The target is a bacterial NIL domain-containing protein.

Target sequence: MLRKKVELIFPERLIKEPVIYQVGKKFRVVTNIFRADVNESKGWVILELDGEQEEIDKSIQYLKALGIEVKELED

Starting antibody Fv, with heavy (HC) and light (LC) chains each numbered sequentially: VH: EVQLVESGGGLVQPGGSLRLSCAASGFTSSVLDMHWVRQAPGKGLEWLGEIIMGIGITDYADSVKGRFTISADTSKNTAYLQMNSLRAEDTAVYYCAREGEGSVLEYFAYWGQGTLVTVSS VL: DIQMTQSPSSLSASVGDRVTITCRASQDIKFDLAWYQQKPGKAPKLLIYSASNLQSGVPSRFSGSGSGTDFTLTISSLQPEDFATYYCQQGLSSPLTFGQGTKVEIK

Predicted structure:
């Protein structure tokens, strides 16, 4: 089990969609929201993905494919 | 306007193979799932699997895992269902289906007309 | 796997009747439930998504309710075009699963 933090920038069309919920449903990862700043036009989230490397990678691919800007964080 | 059209159904012997196509028009999202659902004669609906268009991630029902493969050609807006080691119980109408526009939730707003696959000696 | 059980398996009703169909999930599926109508020889048609949201173009006599494990589709005043088979479907987890169907027949 690995933990990966990602910075997410949501486009307006996805603000009202349950994207983070869907990630945890589609992939075998646990999602943890560390920080969020969301309004009607923008969403910025620091999300932790907890799971096997393959499932984390699929989650990131899915998020990018939806049009979400994803920056992988290190610390 | 989104339309889904299945093709490739027909008569095939047990143990045989068949490839179905689902052609989408108006399909523009690389992240929209394409699903395959079948219905045996006089029976209910059975989800078979999905592909996330554009990135190629797939998932399958246990009943077909290892025998069926879903793929896509995004340049043609087409998904495929490759069916191998066919059995009589695979006889069904095969549908492709897609979620509502802009939705990430898994409910099927768009369906093709279906294509019949008959597996018989 | 999440099993979806519909009740009844079939029913007979007259035009103008209020019809109620239930769907029970084997575990909590939140609001991740859809209802479909299917006529013979046709593909299913989406009626309700997320348990209670009416799909565009679907008559307002159709409504859905419920959450968790127990869900209901209601047709407030049955019309001739509503004689069909109805299916529920959970969207919470793979494999996606459907109820066995409820056939609504003319009395």
């Amino acid at each position: 089990m690995l933990r990966k933090k990602v910075e997410l920038i949501f486009p307006e069309r996805l603000i009202k969609e349950p994207v983070i919920y869907q990630v945890g449903k589609k992939f075998r990862v646990v999602t943890n929201i560390f920080r969020a700043d969301v309004n009607e036009s923008k969403g910025w989230v620091i999300l932790e993905l907890d799971g096997e490397q393959e499932e984390i990678d699929k989650s990131i691919q899915y998020l990018k494919a939806l049009g979400i800007e994803v920056k992988e964080l290190e610390d | 306007e989104v339309q889904l059209v299945e093709s490739g159904g027909g008569l095939v012997q047990p143990g045989g193979s068949l490839r179905l196509s689902c052609a989408a028009s108006g399909f523009t999202s690389s992240v929209l799932d394409m699903h395959w659902v079948r219905q045996a004669p006089g029976k209910g609906l059975e989800w078979l699997g999905e592909i996330i268009m554009g990135i190629g991630i797939t998932d399958y029902a246990d009943s077909v895992k290892g025998r069926f493969t879903i793929s896509a050609d995004t340049s043609k807006n087409t998904a495929y269902l490759q069916m191998n080691s066919l059995r009589a119980e695979d006889t069904a109408v095969y549908y492709c289906a897609r979620e509502g526009e802009g939705s990430v939730l898994e409910y099927f707003a768009y369906w093709g007309q279906g294509t019949l696959v008959t597996v018989s000696s | 796997d999440i099993q979806m059980t519909q009740s009844p398996s079939s029913l007979s009703a007259s035009v103008g009747d209020r019809v109620t169909i239930t769907c029970r999930a084997s575990q909590d599926i939140k609001f991740d439930l859809a209802w479909y109508q299917q006529k013979p020889g046709k593909a299913p048609k989406l009626l309700i998504y997320s348990a209670s949201n009416l799909q565009s173009g679907v008559p307002s006599r159709f409504s859905g309710s419920g959450s968790g494990t127990d869900f209901t589709l209601t047709i407030s005043s049955l019309q001739p075009e509503d004689f069909a088979t109805y299916y529920c479907q959970q969207g919470l987890s793979s494999p996606l699963t459907f109820g066995q169907g409820t056939k609504v027949e003319i009395k």

Every structure here is modelled, and every verdict on binding is a prediction from those models rather than a measurement.

Q: Is a variant with HC Glu50→Pro in CDR-H2 and HC Ser103→Asp in CDR-H3 expected to keep, gain or lose binding?

A: It is likely to lose a great deal, so the starting design remains our reference. Glu50 forms a salt bridge with target Lys26, and Ser103 grazes target Glu17. The variant cannot be placed on the target reliably. Proline removes a charge partner and constrains the backbone, while aspartate may bring like charges together. Either could be responsible.

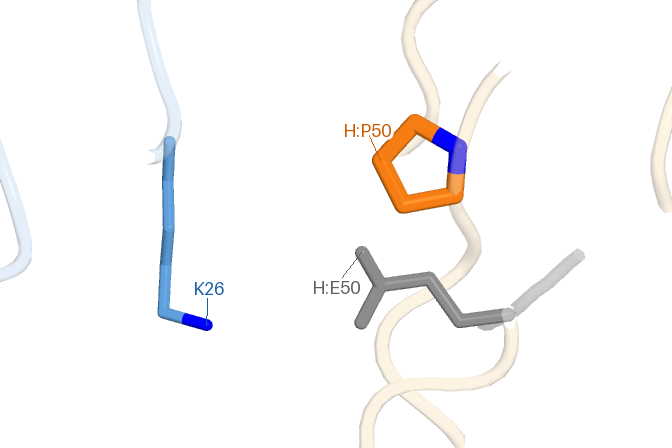
HC Glu50→Pro beside target Lys26, with the old side chain gray, the new one orange and the target blue. In every panel, a dashed line is a polar contact in that particular model; only those that persist from model to model count as bonds in the text.

Q: Is HC Ser30→Arg, in CDR-H1, likely to gain or lose affinity?

A: Likely neither, and the reference stands. Serine only brushes target Ala65. Arginine hydrogen-bonds to the backbone of target Ala65 and Leu66 and rests against Leu66, but it also approaches the positive target Arg13. That repulsion may cancel the benefit.

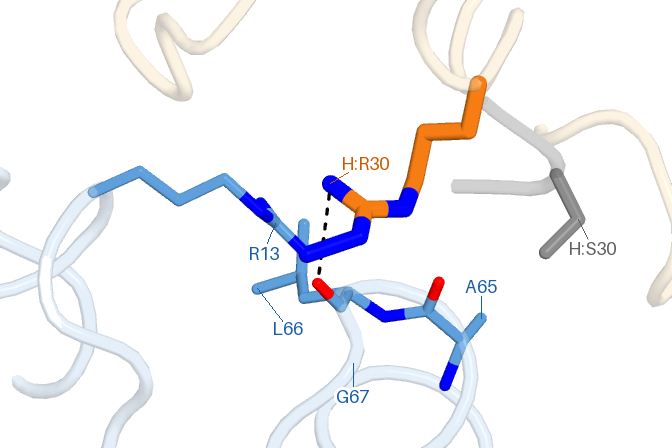
HC Ser30→Arg with target Arg13, Ala65 and Leu66, the old binder overlaid on the new pose.

Q: How does HC Val104→Asn, in CDR-H3, compare with the reference?

A: Predicted affinity falls sharply, and valine stays. Val104 nestles among target Pro18, Val19, Gln22 and Leu66, while its backbone hydrogen-bonds to target Glu17 and Gln22. With asparagine, no dependable binding arrangement emerges. A polar amide probably gives up its water for little return in this largely nonpolar patch.

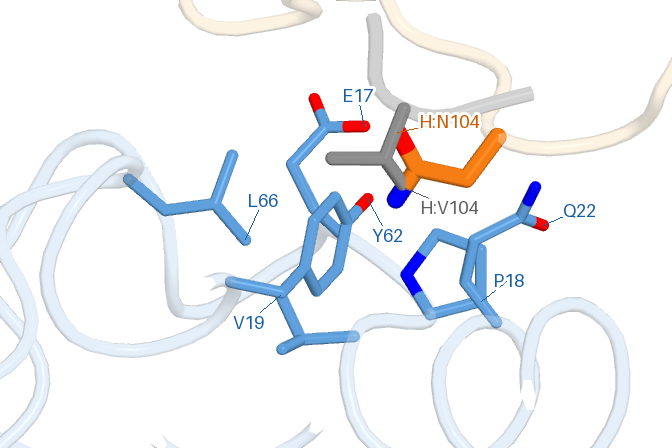
HC Val104→Asn among target Glu17, Pro18, Val19, Gln22 and Leu66.

Q: Briefly, what does HC Val31→Ile in CDR-H1 do to binding?

A: Essentially nothing is predicted to change, so we keep the reference. Valine lies against target Ala65 and Leu66, whereas isoleucine makes no lasting contact. Since that loss costs so little, this packing seems dispensable.

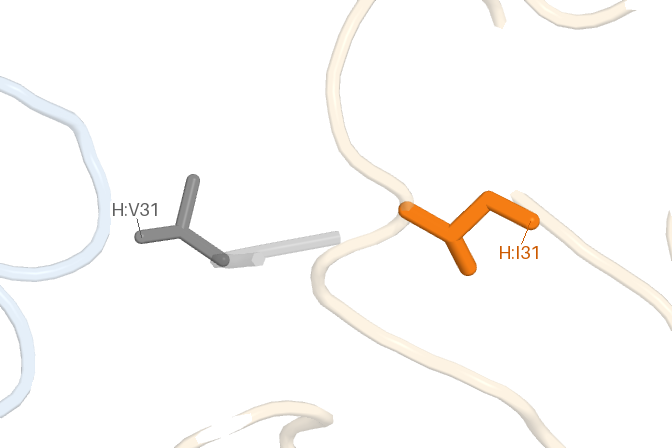
HC Val31→Ile, with the old binder overlaid on the new pose and no target residue near enough to draw.

Q: HC Val31→Ala with LC Lys30→His, in CDR-L1, would impair recognition. True?

A: Not true; predicted recognition holds steady, and the reference is unchanged. Alanine still reaches target Ala65 but no longer Leu66. Histidine, like the lysine before it, just skims target Tyr21. Both positions appear peripheral.

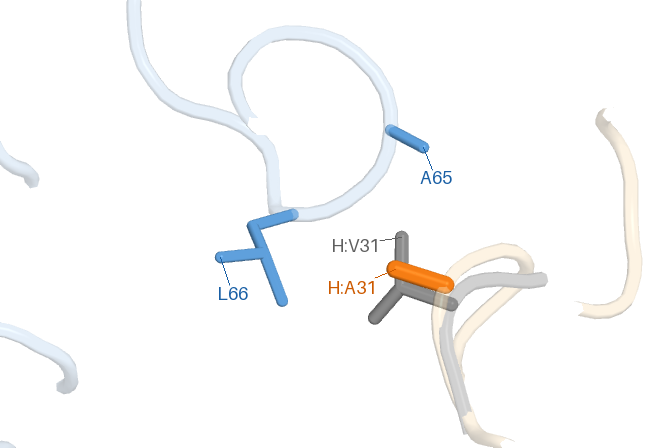
HC Val31→Ala beside target Ala65 and Leu66.

Q: Should we expect LC Leu92→Asp, in CDR-L3, to keep, gain or lose binding?

A: It is likely to keep it, without displacing the reference. Leucine leans on target Tyr21 and Lys25. Aspartate instead hydrogen-bonds to Tyr21 and, through its backbone, to Lys25, while LC Asp32 loses its own bond to Tyr21. This looks like an even trade.

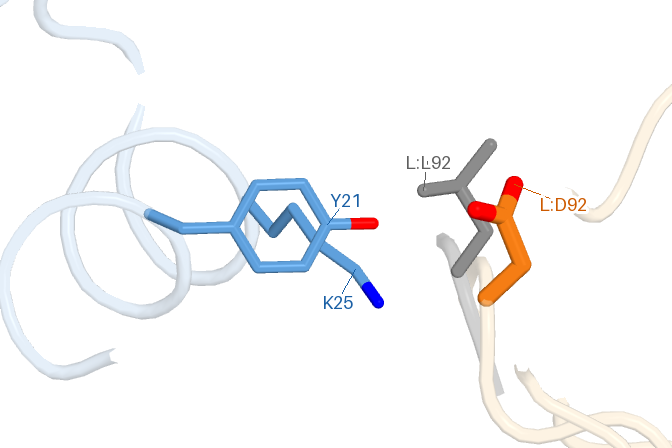
LC Leu92→Asp beside target Tyr21 and Lys25.

Q: Would you expect LC Asp32→Glu, in CDR-L1, to raise or lower affinity?

A: It is likely to raise it, and this variant becomes the reference. Aspartate hydrogen-bonds to target Tyr21 and forms a salt bridge with target Lys25. Glutamate keeps these interactions and also packs against both residues, while HC Glu106 gains a hydrogen bond to target Gln22. The extra methylene probably lets the acid meet its partners while covering the tyrosine ring and the lysine's hydrocarbon stem.

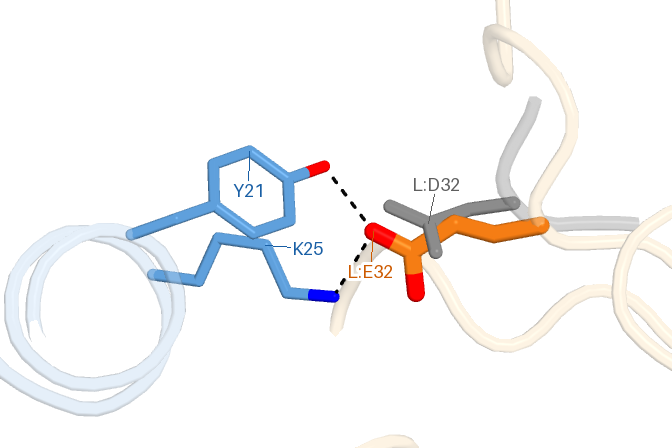
LC Asp32→Glu beside target Tyr21 and Lys25.

Q: Does HC Asp33→Leu in CDR-H1, together with HC Gly54→Gln in CDR-H2, lose or gain affinity relative to the reference?

A: It gains predicted affinity, and both replacements are carried forward. Position 33 exchanges a salt bridge to target Lys26 for a glancing touch. Gln54 brushes target Ala65, where glycine had no regular partner, and HC Glu106 loses its bond to target Gln22. These contacts do not explain the gain, and neither replacement can take the credit alone. Lys26 can apparently spare Asp33, perhaps because HC Glu50 and Glu106 still pair with it.

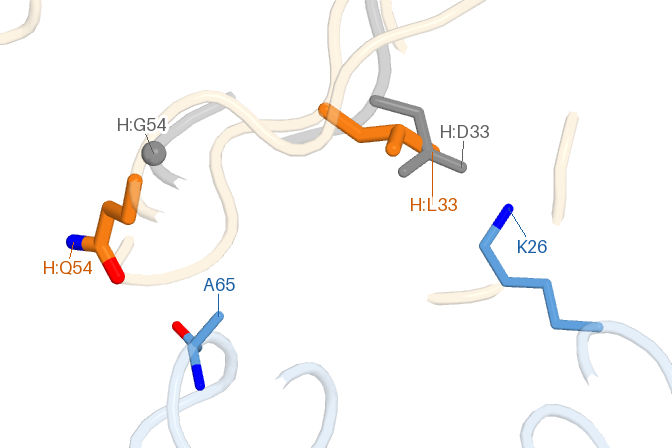
HC Asp33→Leu and HC Gly54→Gln with target Lys26 and Ala65.

Q: What about HC Leu105→Phe, in CDR-H3?

A: It impairs predicted binding, so leucine stays. In the reference, Leu105 sits against target Pro18 and Tyr21. Phenylalanine retains only Pro18, and LC Glu32 also stops packing against Tyr21. The rigid ring may fit poorly here and disturb its neighbour.

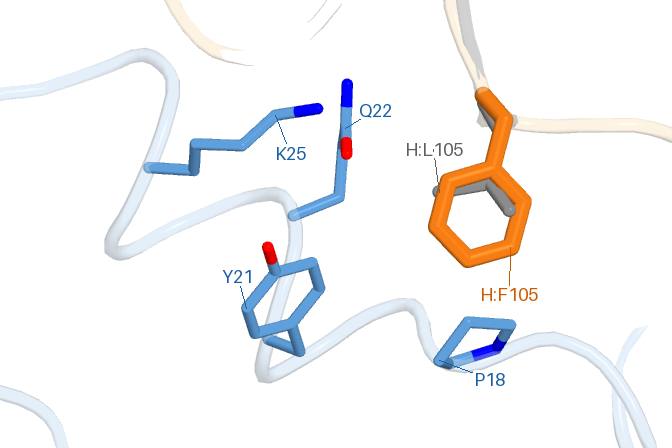
HC Leu105→Phe near target Pro18, Tyr21, Gln22 and Lys25.

Q: HC Leu33→Ala with HC Ile57→Val, in CDR-H2, would impair recognition. True?

A: True, by prediction, and neither is kept. Alanine gives up leucine's light touch on target Lys26, while valine still meets target Lys58 as isoleucine does. Elsewhere, HC Leu32 gains packing on target Tyr62 and HC Ile52 on Lys26, but HC Val104 loses its packing on target Glu17. Shrinking both side chains may leave a looser fit, though we cannot tell which matters more.

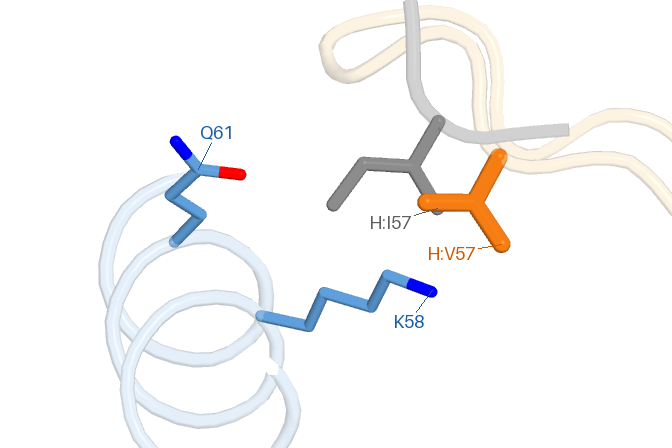
HC Ile57→Val beside target Lys58 and Gln61.

Q: Is HC Val31→Ser with LC Glu32→Asp expected to keep, gain or lose binding?

A: It is likely to lose binding, and the reference stands. By now Val31 has no persistent target contact, and serine adds none. Aspartate preserves the hydrogen bond to target Tyr21 and the salt bridge to target Lys25 but stops packing against them, and HC Leu105 slips off Tyr21. The shorter acid is the likelier cause, since lengthening it alone helped earlier.

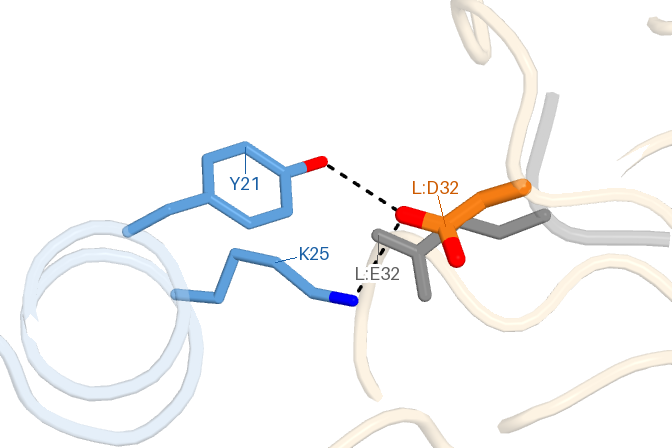
LC Glu32→Asp beside target Tyr21 and Lys25.

Q: How would you assess affinity with HC Ser30→Asp and HC Leu105→Phe together?

A: A large loss is likely, and we keep neither. Again, position 105 holds target Pro18 but loses Tyr21, and LC Glu32 loses its packing on that ring. The drop exceeds that of Phe105 alone, suggesting that Asp30 adds a cost in this pairing. Neither serine nor aspartate stays in touch with the target there, so the contacts leave that cost unexplained.

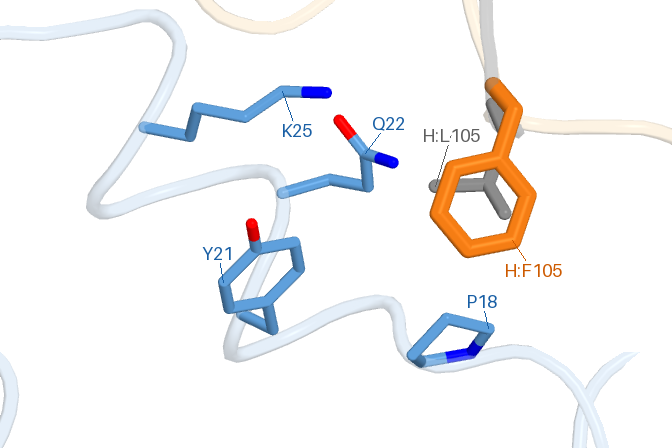
HC Leu105→Phe near target Pro18, Tyr21, Gln22 and Lys25.

Q: Does HC Val31→Thr with HC Leu33→Phe lose or gain affinity?

A: Neither is predicted, so the reference remains. Position 31 stays clear of the target, and phenylalanine packs against target Lys26, which leucine only grazes. HC Glu106 also gains packing on Lys26, and HC Leu32 and Ile55 on target Tyr62, while HC Val104 loses its packing on target Gln22. A ring seems tolerated at 33, but added contacts need not mean stronger predicted binding.

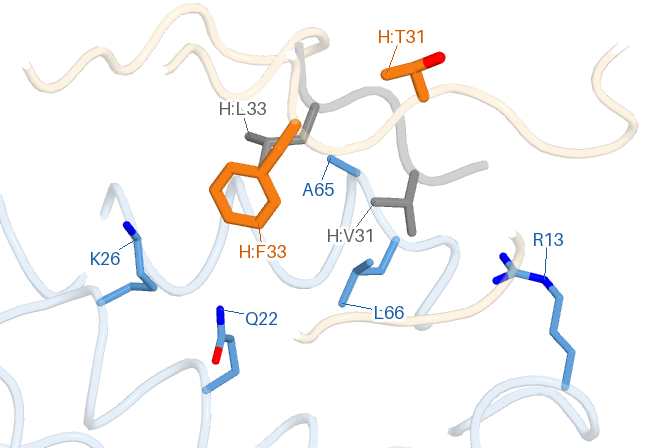
HC Leu33→Phe and HC Val31→Thr near target Gln22, Lys26, Ala65 and Leu66.

Q: And HC Val31→Ser by itself?

A: It has no appreciable effect on predicted binding, and valine is retained. Neither side chain engages the target, although LC Lys30 now rests on target Tyr21. This supports attributing the earlier loss with Ser31 to its companion, LC Glu32→Asp.

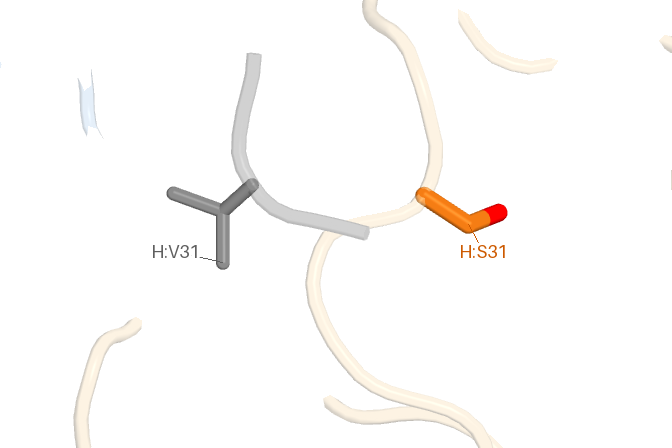
HC Val31→Ser, with the old binder overlaid on the new pose and no target residue close enough to show.

Q: HC Ile55→Val in CDR-H2 with LC Gly91→Leu in CDR-L3 would impair recognition. True?

A: Not true; predicted recognition improves, and this becomes the reference. Valine keeps isoleucine's packing against target Gln61, and leucine keeps glycine's backbone hydrogen bond to target Lys25. The differences lie elsewhere: HC Leu33, Ile52 and Glu106 now pack around target Lys26, while HC Leu105 leaves target Pro18 and Tyr21. The pair may reseat the antibody more snugly around Lys26, but their separate contributions are unknown.

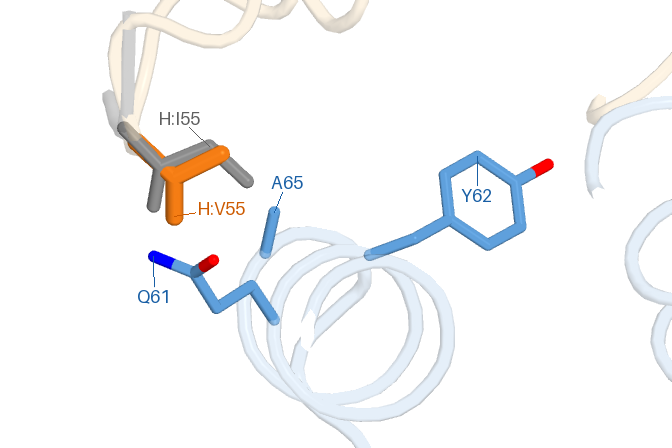
HC Ile55→Val near target Gln61, Tyr62 and Ala65.

Q: Do you expect HC Leu32→Val in CDR-H1, with HC Ser103→Thr, to keep, gain or lose binding?

A: It is likely to keep it, and the reference is unchanged. Leu32 lies against target Tyr62 and Leu66, whereas valine meets target Ala65 and Leu66. HC Ile52 shifts from target Lys26 to Tyr62. Threonine hydrogen-bonds to target Glu17, which serine only brushes, so modest gains and losses may balance.

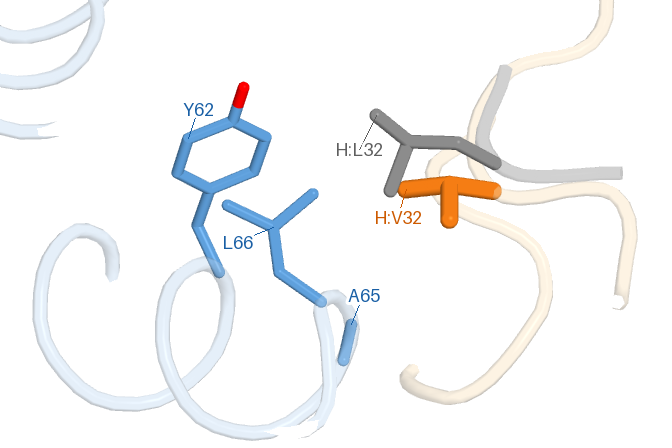
HC Leu32→Val near target Tyr62, Ala65 and Leu66.

Q: Is HC Ile57→Tyr likely to gain or lose affinity?

A: It is likely to lose a great deal, so isoleucine stays. Ile57 rests on target Lys58 and Gln61 in the same helix, but tyrosine keeps only Lys58. HC Ile52 also loses target Lys26, and HC Val104 loses its backbone hydrogen bond to target Gln22. The bulky ring may shift the antibody enough to disturb even CDR-H3.

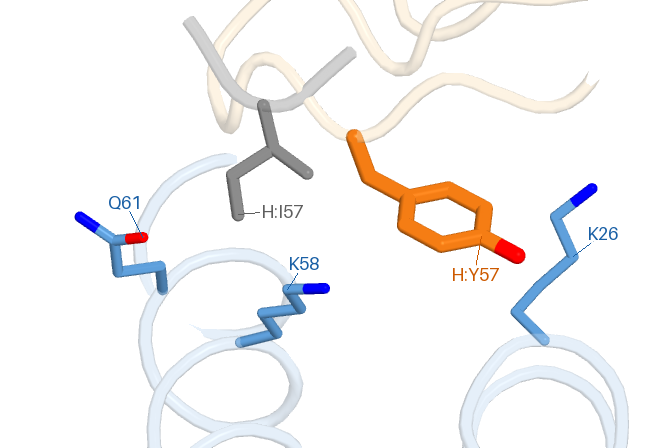
HC Ile57→Tyr near target Lys26, Lys58 and Gln61.

Q: How does HC Leu32→Val with LC Pro95→Thr, in CDR-L3, compare with the reference?

A: It loses predicted affinity and is set aside. Valine again trades target Tyr62 for Ala65 while keeping Leu66. HC Ile52 gains Tyr62, but both it and HC Leu33 come away from target Lys26. Neither residue at LC 95 has a stable target contact, though proline may hold the loop in shape. Val32 was tolerated alongside Thr103, which casts suspicion on Thr95 without isolating it.

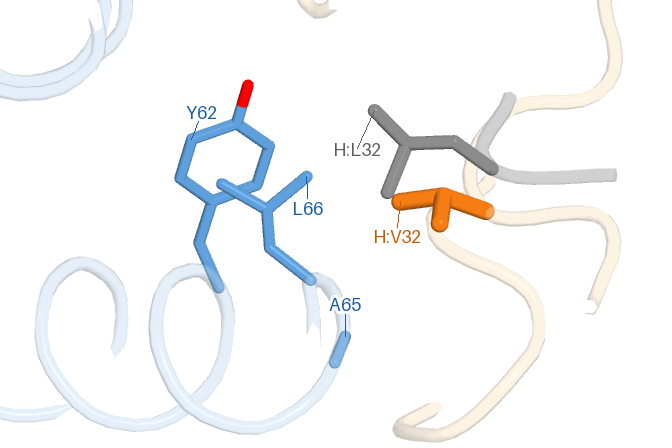
HC Leu32→Val beside target Tyr62, Ala65 and Leu66.

The best design overall carries LC Asp32→Glu, HC Asp33→Leu, HC Gly54→Gln, HC Ile55→Val and LC Gly91→Leu. It is predicted to bind far better than the start, with moderate confidence in the modelled interface.

Final sequences: VH: EVQLVESGGGLVQPGGSLRLSCAASGFTSSVLLMHWVRQAPGKGLEWLGEIIMQVGITDYADSVKGRFTISADTSKNTAYLQMNSLRAEDTAVYYCAREGEGSVLEYFAYWGQGTLVTVSS VL: DIQMTQSPSSLSASVGDRVTITCRASQDIKFELAWYQQKPGKAPKLLIYSASNLQSGVPSRFSGSGSGTDFTLTISSLQPEDFATYYCQQLLSSPLTFGQGTKVEIK

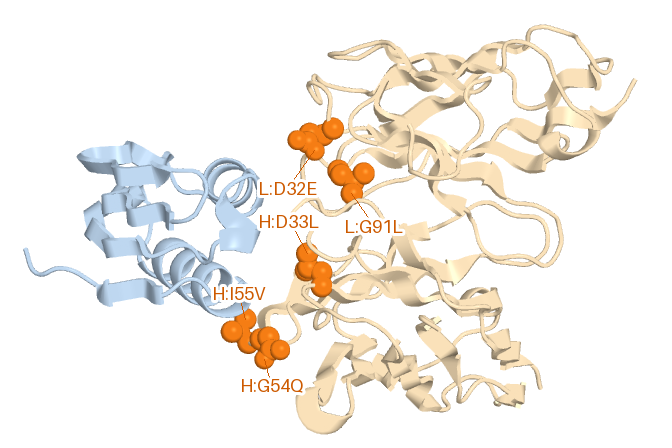
The final complex, with the target pale blue, the binder pale orange and the replaced side chains as orange spheres.

What, then, do the predictions favor for this target? Its helical Lys25 and Lys26 appear to want both an opposite charge and nonpolar cover. At LC 32, glutamate outperforms aspartate, pairing with Lys25 while packing against it and target Tyr21; the backbone of LC 91 also bonds to Lys25. Around Lys26, HC Glu50 and Glu106 supply the charge and HC Leu33 and Ile52 the cover, with no need for an acid at HC 33.

The predictions also favor a compact nonpolar residue at HC 104, where valine meets target Pro18 and Leu66 and its backbone bonds to target Glu17 and Gln22. Aliphatic side chains at HC 32, 55 and 57 suit the target helix running from Lys58 to Leu66. HC 31 and LC 92 look forgiving.

They argue against asparagine at HC 104, tyrosine at HC 57 and phenylalanine at HC 105. Replacing HC Glu50 or LC Pro95, adding acids at HC 30 or 103, and shrinking HC 33 and 57 also call for caution, though these lose predicted binding in pairs and are never tested alone.